Researcher: The target is the anti-sigma factor antagonist from Eubacteriales: MAVAYTTHNRMLTVALSGDIDHHRVKGLVQDLEREIDEVLPRQLIVDCAGITFMDSSGIAVLLRLWQRMEELAGTIQVTGLPDQPARVLRAAGLQRLIPLT

The starting nanobody, numbered sequentially, is: QVQLQESGGGLVQAGGSLRLSCAASGFTSPFNTAGWYRQAPGKEREFVAAINYKGLTRYADSVKGRFTISRDNAKNTVYLQMNSLKPEDTAVYYCAARQGRLADVALYWGQGTQVTVSS

Here is the predicted structure of the unmutated complex.
């Protein structure tokens, strides 16, 4: 599990790679929320192209990010979503809250 | 035992100004990120402004240019200077803050202060 951050203006991009599961989700959420507070972004891009596996804990990660961006009146989107993670997120209906591209 | 206490609300005519304060007690370190939110009757609570520990600020589009958030770390206090007030700014204003860099700590909330802008 690796996380990379890039900031341009008020856009924060987070590249996620590796496996997202319940063993890593708490630490991942803590790191992501810390970076959001550092940047106070208007737009959050979650680049999922490097994700190799996602269980249902990935839903919780994205919901928490969505909530934080709602608290900042900003936007969130997901990009580069591989097939397996896409199936997990769509089964949960997450596309209703977060654009999945 | 963290507490946030807002003050400075009141009744003001359109075009007027108010300054809100949010004093923290029970914090072991200065605010990390603090912000102001507001809720008008029948509406959802909405973001107004935020400031992080470095002084970087973020504003809702509806208040940008009229409101200024600031902080005084020595007093552990966050301020909202509200200028050019409009009737649409009428709401209960809430302060919210995170203590230190505790990533799993939710925002602490104040009880709110009423701001009423008459036309």
């Amino acid at each position: 599990m690796a996380v990379a951050y890039t900031t341009h203006n008020r856009m924060l991009t987070v590249a996620l790679s590796g496996d997202i599961d319940h063993h890593r989700v708490k630490g991942l959420v803590q790191d992501l929320e810390r970076e959001i507070d550092e940047v106070l972004p208007r737009q959050l891009i979650v680049d999922c192209a490097g994700i190799t596996f996602m269980d249902s804990s990935g839903i919780a990660v994205l919901l928490r990010l969505w909530q934080r961006m709602e608290e900042l009146a900003g936007t969130i989107q997901v990009t580069g979503l591989p097939d397996q993670p896409a199936r997990v997120l769509r089964a949960a209906g997450l596309q209703r809250l977060i654009p999945l591209t | 035992q963290v507490q946030l206490q807002e003050s400075g609300g009141g009744l003001v005519q359109a075009g007027g100004s108010l300054r809100l304060s949010c004093a923290a007690s029970g914090f072991t370190s200065p605010f990390n990120t603090a912000g102001w939110y507001r809720q008008a009757p029948g509406k959802e609570r909405e973001f107004v402004a935020a400031i992080n520990y470095k002084g970087l600020t973020r504003y809702a589009d509806s208040v940008k240019g009229r409101f200024t958030i600031s902080r005084d770390n020595a007093k552990n206090t966050v301020y909202l200077q509200m200028n050019s007030l409009k009737p649409e700014d009428t709401a209960v204003y809430y302060c919210a803050a995170r203590q230190g860099r505790l990533a799993d700590v939710a925002l602490y909330w104040g009880q709110g202060t009423q701001v009423t802008v008459s036309s």

Modeller: All structures and binding outcomes here come from computation, not measurement.

Researcher: How does the nanobody fare with R98→Q and A103→N in CDR3?

Modeller: It ranks far lower, so the start remains the incumbent. R98 forms a salt bridge with target D37, and A103 rests against target Q30. The variant has no reliable pose, and neither substitution can be blamed alone.

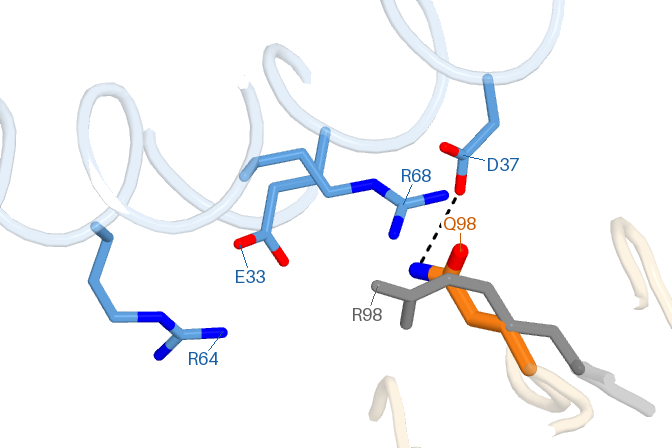
R98→Q near target D37 and R68, with the old side chain gray, the new one orange and target residues blue. Each close-up shows one of several predicted models, with close polar atoms joined by dashes; the text counts only contacts that most of the models share.

Researcher: What about R98→F alone?

Modeller: The calculation strongly disfavors it and cannot place the binder confidently. Phenylalanine cannot pair with target D37, which suggests that arginine's salt bridge outweighs any repulsion from nearby target R68.

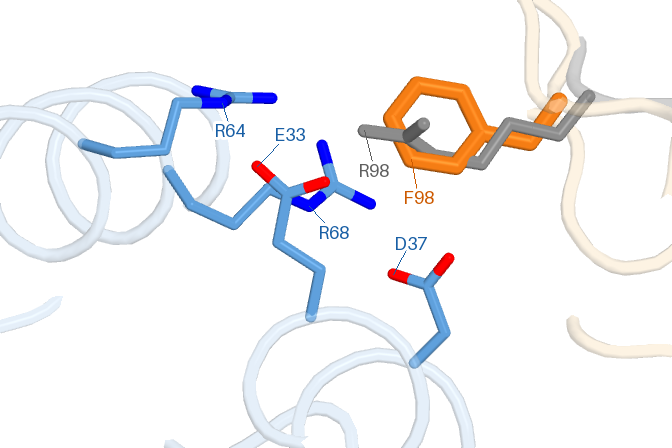
R98→F overlaid on the earlier pose, near target D37 and R68.

Researcher: And R101→M, also in CDR3?

Modeller: Predicted binding is essentially unchanged, and the incumbent stays. R101 pairs with target E38 but lies against the like-charged target R34. Methionine makes no lasting contact, so losing both attraction and repulsion may even out.

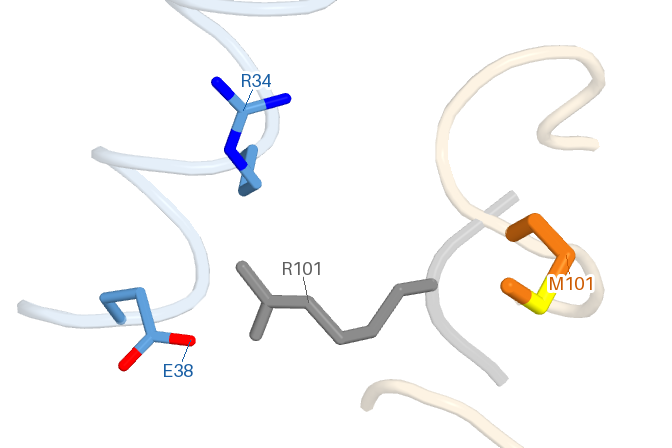
R101→M beside target R34 and E38.

Researcher: What does A50→S do in CDR2?

Modeller: Predicted binding is greatly reduced. A50 just grazes target L40 and L72. A hydroxyl may be unwelcome beside those leucines, though there is no dependable pose to show it.

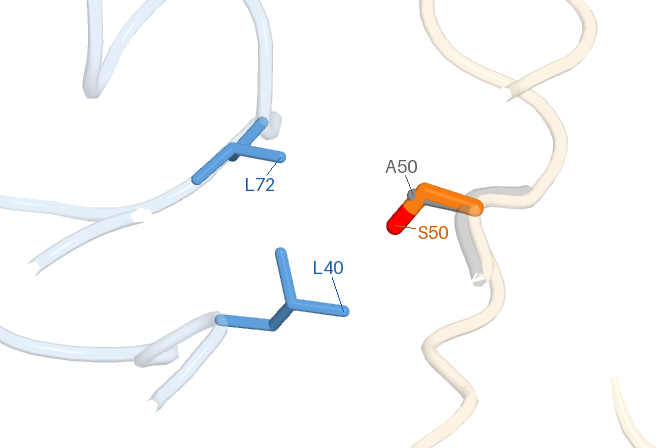
A50→S overlaid on the earlier pose, near target L40 and L72.

Researcher: How about K54→Y in that loop?

Modeller: It underperforms badly in silico, with its placement uncertain. Tyrosine lacks the charge behind lysine's salt bridge to target E38, a plausible cause.

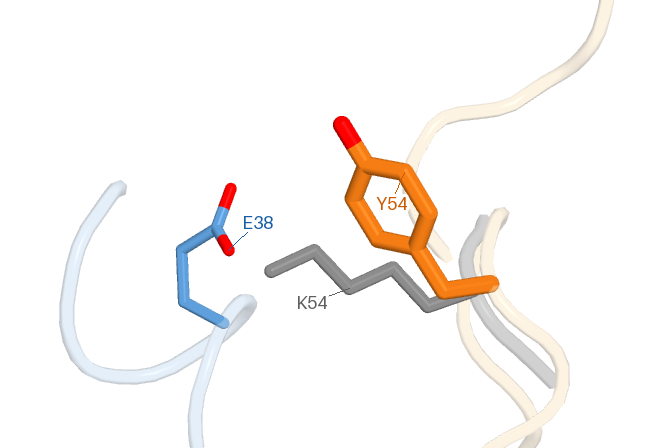
K54→Y overlaid on the earlier pose, near target E38.

Researcher: And I51→V with N52→L, both in CDR2?

Modeller: The pair ranks far lower and yields no convincing complex. I51 only brushes target L40, whereas N52 rests on it and hydrogen-bonds to the backbone of target D37 and E38. Leucine's side chain cannot make those bonds, but this variant doesn't separate the substitutions.

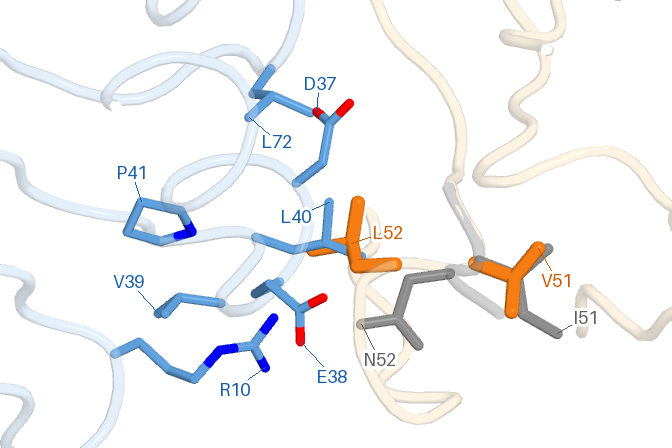
N52→L and I51→V overlaid on the earlier pose, near target D37, E38 and L40.

Researcher: What of R58→F in CDR2 with A103→E in CDR3?

Modeller: They are predicted to be very harmful together, leaving the pose unresolved. R58 lies against target R10, L40 and R42 and hydrogen-bonds to the backbone of target P41, L72 and A73. Phenylalanine's ring has no such donors, although putting glutamate near target Q30 could also contribute.

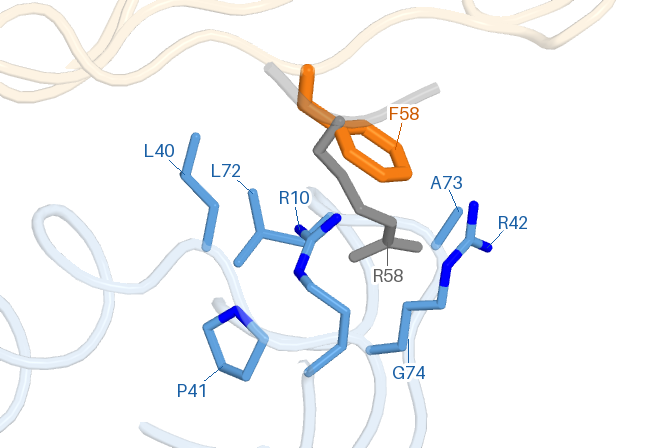
R58→F among target R10, P41, R42, L72 and A73.

Researcher: How does Y53→I in CDR2 do?

Modeller: It ranks higher and becomes the incumbent. Tyrosine touches and hydrogen-bonds to target E38, while isoleucine holds no steady contact, and binder T33 stops packing against target D37. The contacts don't explain this gain.

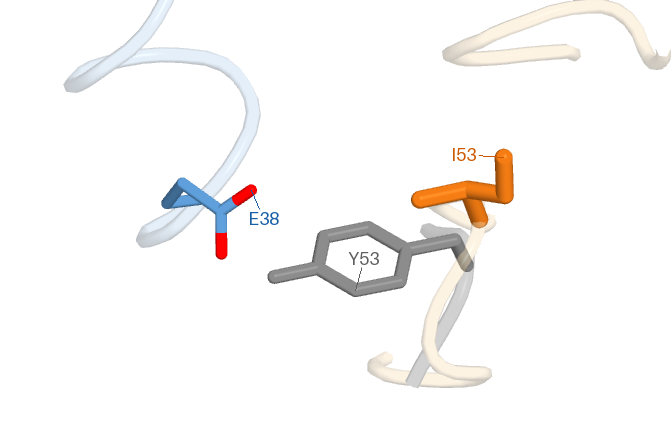
Y53→I beside target E38.

Researcher: On that background, what about T57→Y and R58→D in CDR2?

Modeller: The calculation heavily disfavors them and finds no trustworthy pose. In the incumbent, T57's backbone bonds to target R10. Aspartate might seem suited to target R10 and R42, but like phenylalanine it cannot replace R58's bonds to the target backbone. Either substitution could be responsible.

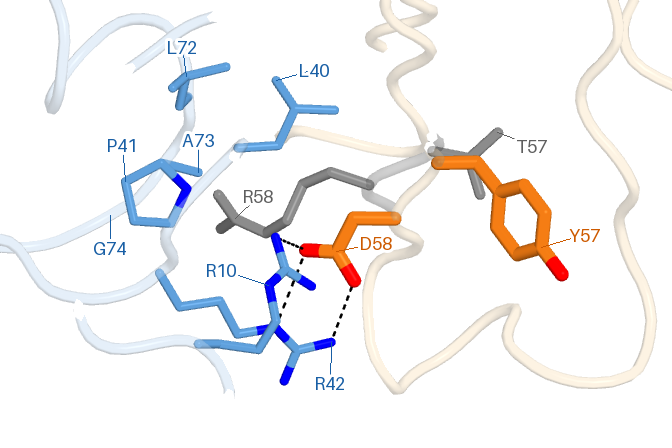
R58→D and T57→Y near target R10, P41, R42 and L72.

Researcher: And A103→P in CDR3?

Modeller: It is predicted to be harmless, with no gain, so alanine stays. A backbone hydrogen bond to target Q30 gives way to a glancing touch, and binder N52 loses its bond to target E38. Neither bond seems decisive here.

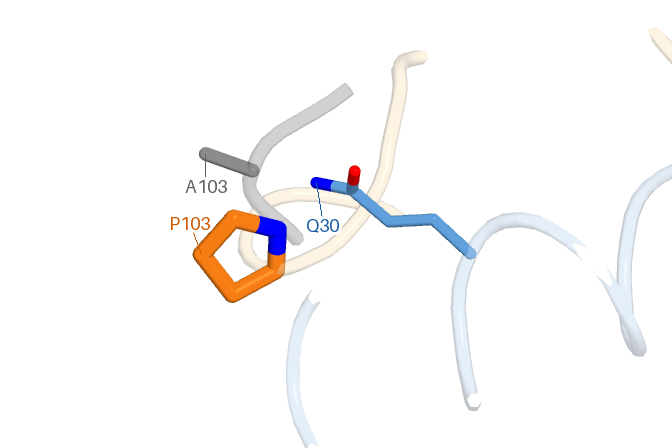
A103→P near target Q30, with the old binder overlaid on the new pose.

Researcher: What does T57→Y do by itself?

Modeller: Predicted binding is reduced, though less than with R58→D included. The backbone bond to target R10 survives, but binder T33 loses a hydrogen bond to target D37, so the cost may be indirect.

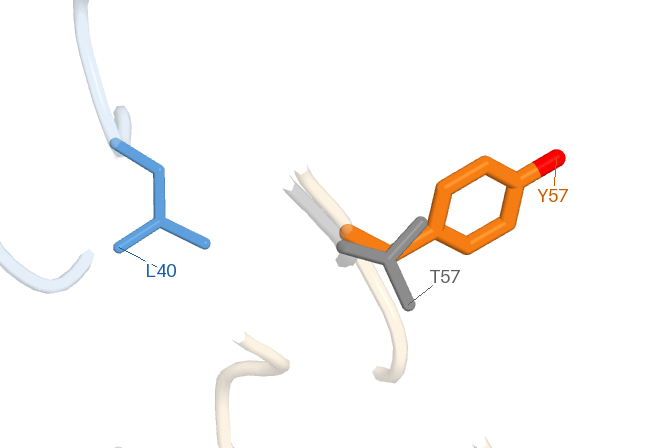
T57→Y near target L40.

Researcher: How about T33→V in CDR1?

Modeller: It outperforms the incumbent in silico and replaces it. Threonine hydrogen-bonds to target D37; valine, similar in size but nonpolar, nestles against target D37 and L40. That leucine may prefer a hydrophobic neighbor. Elsewhere, binder N32 gains a hydrogen bond to target D37, and binder L107 meets target E71, which loses a salt bridge with binder R98.

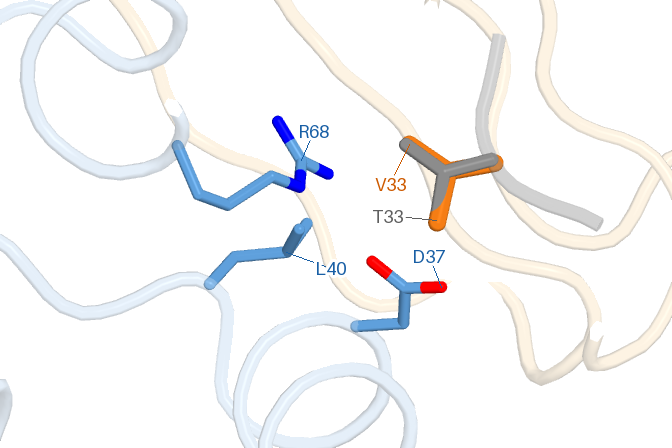
T33→V near target D37, L40 and R68.

Researcher: And I51→R in CDR2 with R101→Y in CDR3?

Modeller: This variant ranks lower. Position 51 still only skims target L40, while tyrosine removes a repulsion with target R34 and lies against it and D37. However, binder N32 and L107 lose their new contacts. The substitutions' separate effects are unknown.

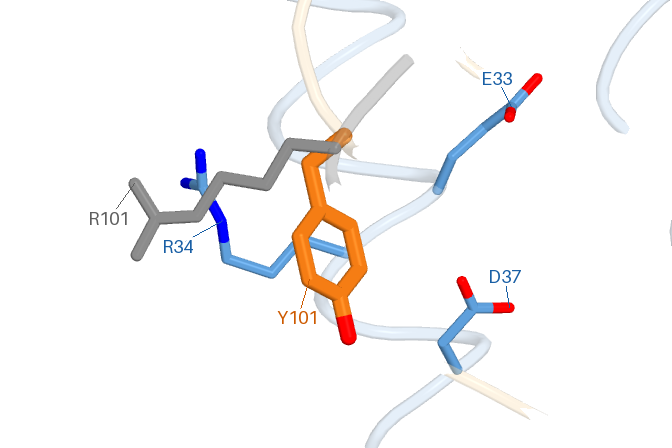
R101→Y beside target E33, R34 and D37.

Researcher: What happens with N52→Y in CDR2?

Modeller: Predicted binding is sharply reduced, and no clear pose emerges. The large ring probably cannot reproduce asparagine's close hydrogen bonds to the backbone of target D37 and E38.

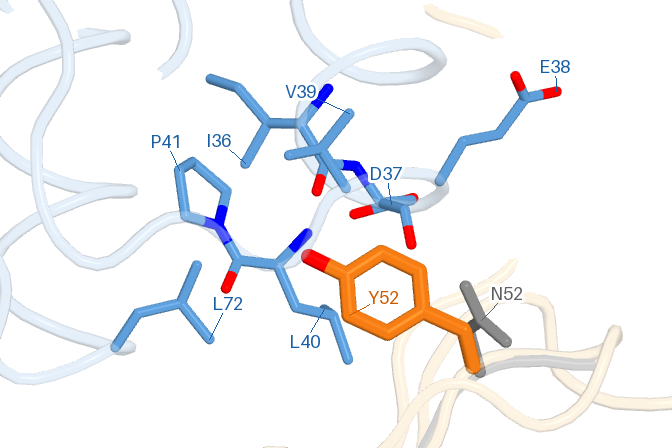
N52→Y overlaid on the earlier pose, near target D37, E38 and L40.

Researcher: And N52→H?

Modeller: That too ranks far lower, without a reliable pose. Histidine can donate hydrogen bonds, so this stretch of target backbone appears to need asparagine's size and geometry as well as polarity.

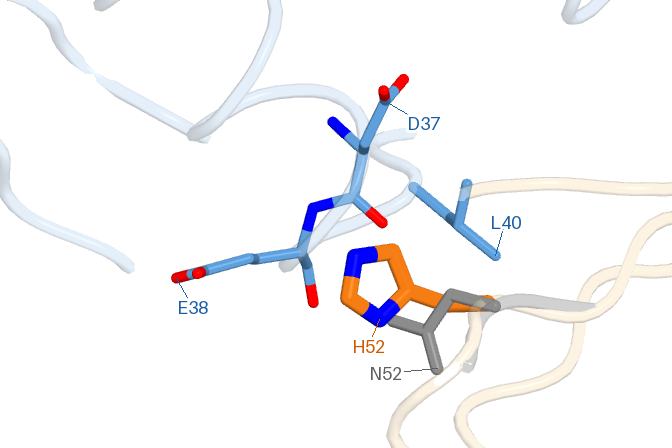
N52→H overlaid on the earlier pose, near target D37, E38 and L40.

Researcher: What about Y59→V in CDR2 with G100→L in CDR3?

Modeller: Predicted binding is improved, and both join the incumbent. Position 59 gives up a faint contact with target R42. Where glycine has no steady partner, leucine lies against target E33 and R34, plausibly using their hydrocarbon stems. Binder N52 regains packing with target L40, and binder L102's backbone bonds to target Q30. Binder N32 and L107 lose their contacts, and R58 its bond to target A73. Neither substitution can claim the gain alone.

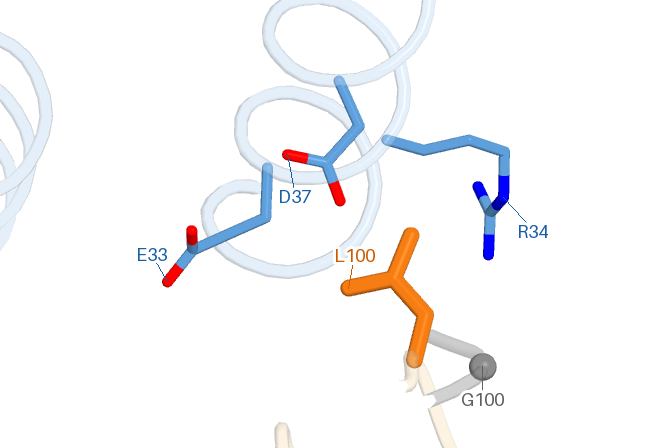
G100→L beside target E33, R34 and D37.

Researcher: How does L102→Y in CDR3 fare?

Modeller: It ranks about level, so leucine stays. The backbone bond to target Q30 fades to a light touch, again suggesting that bonding there matters little.

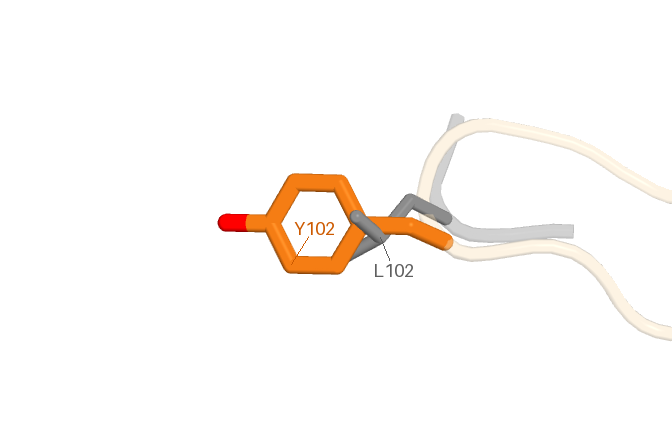
L102→Y, with no target residue close enough to be drawn.

Researcher: Which design is best overall?

Modeller: The incumbent with T33→V, Y53→I, Y59→V and G100→L, which ranks far higher than the start and has a confidently predicted interface: QVQLQESGGGLVQAGGSLRLSCAASGFTSPFNVAGWYRQAPGKEREFVAAINIKGLTRVADSVKGRFTISRDNAKNTVYLQMNSLKPEDTAVYYCAARQLRLADVALYWGQGTQVTVSS

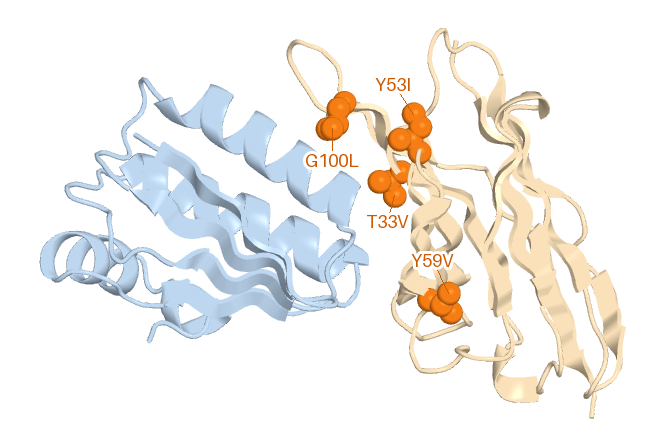
The whole complex, with the target pale blue, the binder pale orange and side chains differing from the start as orange spheres.

Researcher: What does this target want from a binder?

Modeller: The predictions favor precise polar anchors: asparagine at 52 for the backbone of target D37 and E38, and arginine at 98 for the acidic target E33 and D37. Arginine at 58 reaches the backbone of target P41 and L72, though it is only ever varied alongside another substitution.

Around these, they favor nonpolar packing: valine at 33 against target D37 and L40, and probably leucine at 100 along the target helix. The unvaried framework residues Y37, F47 and D61 engage target E71, L72 and R42, respectively. Isoleucine is preferred to tyrosine at 53, for unclear reasons.

They disfavor rings at 52, phenylalanine at 98, serine at 50, and tyrosine at 54 or 57, even though K54 and T57 are not among the best design's main contacts. Binder positions 101 to 103 tolerate the single substitutions tried, but gain nothing in predicted binding.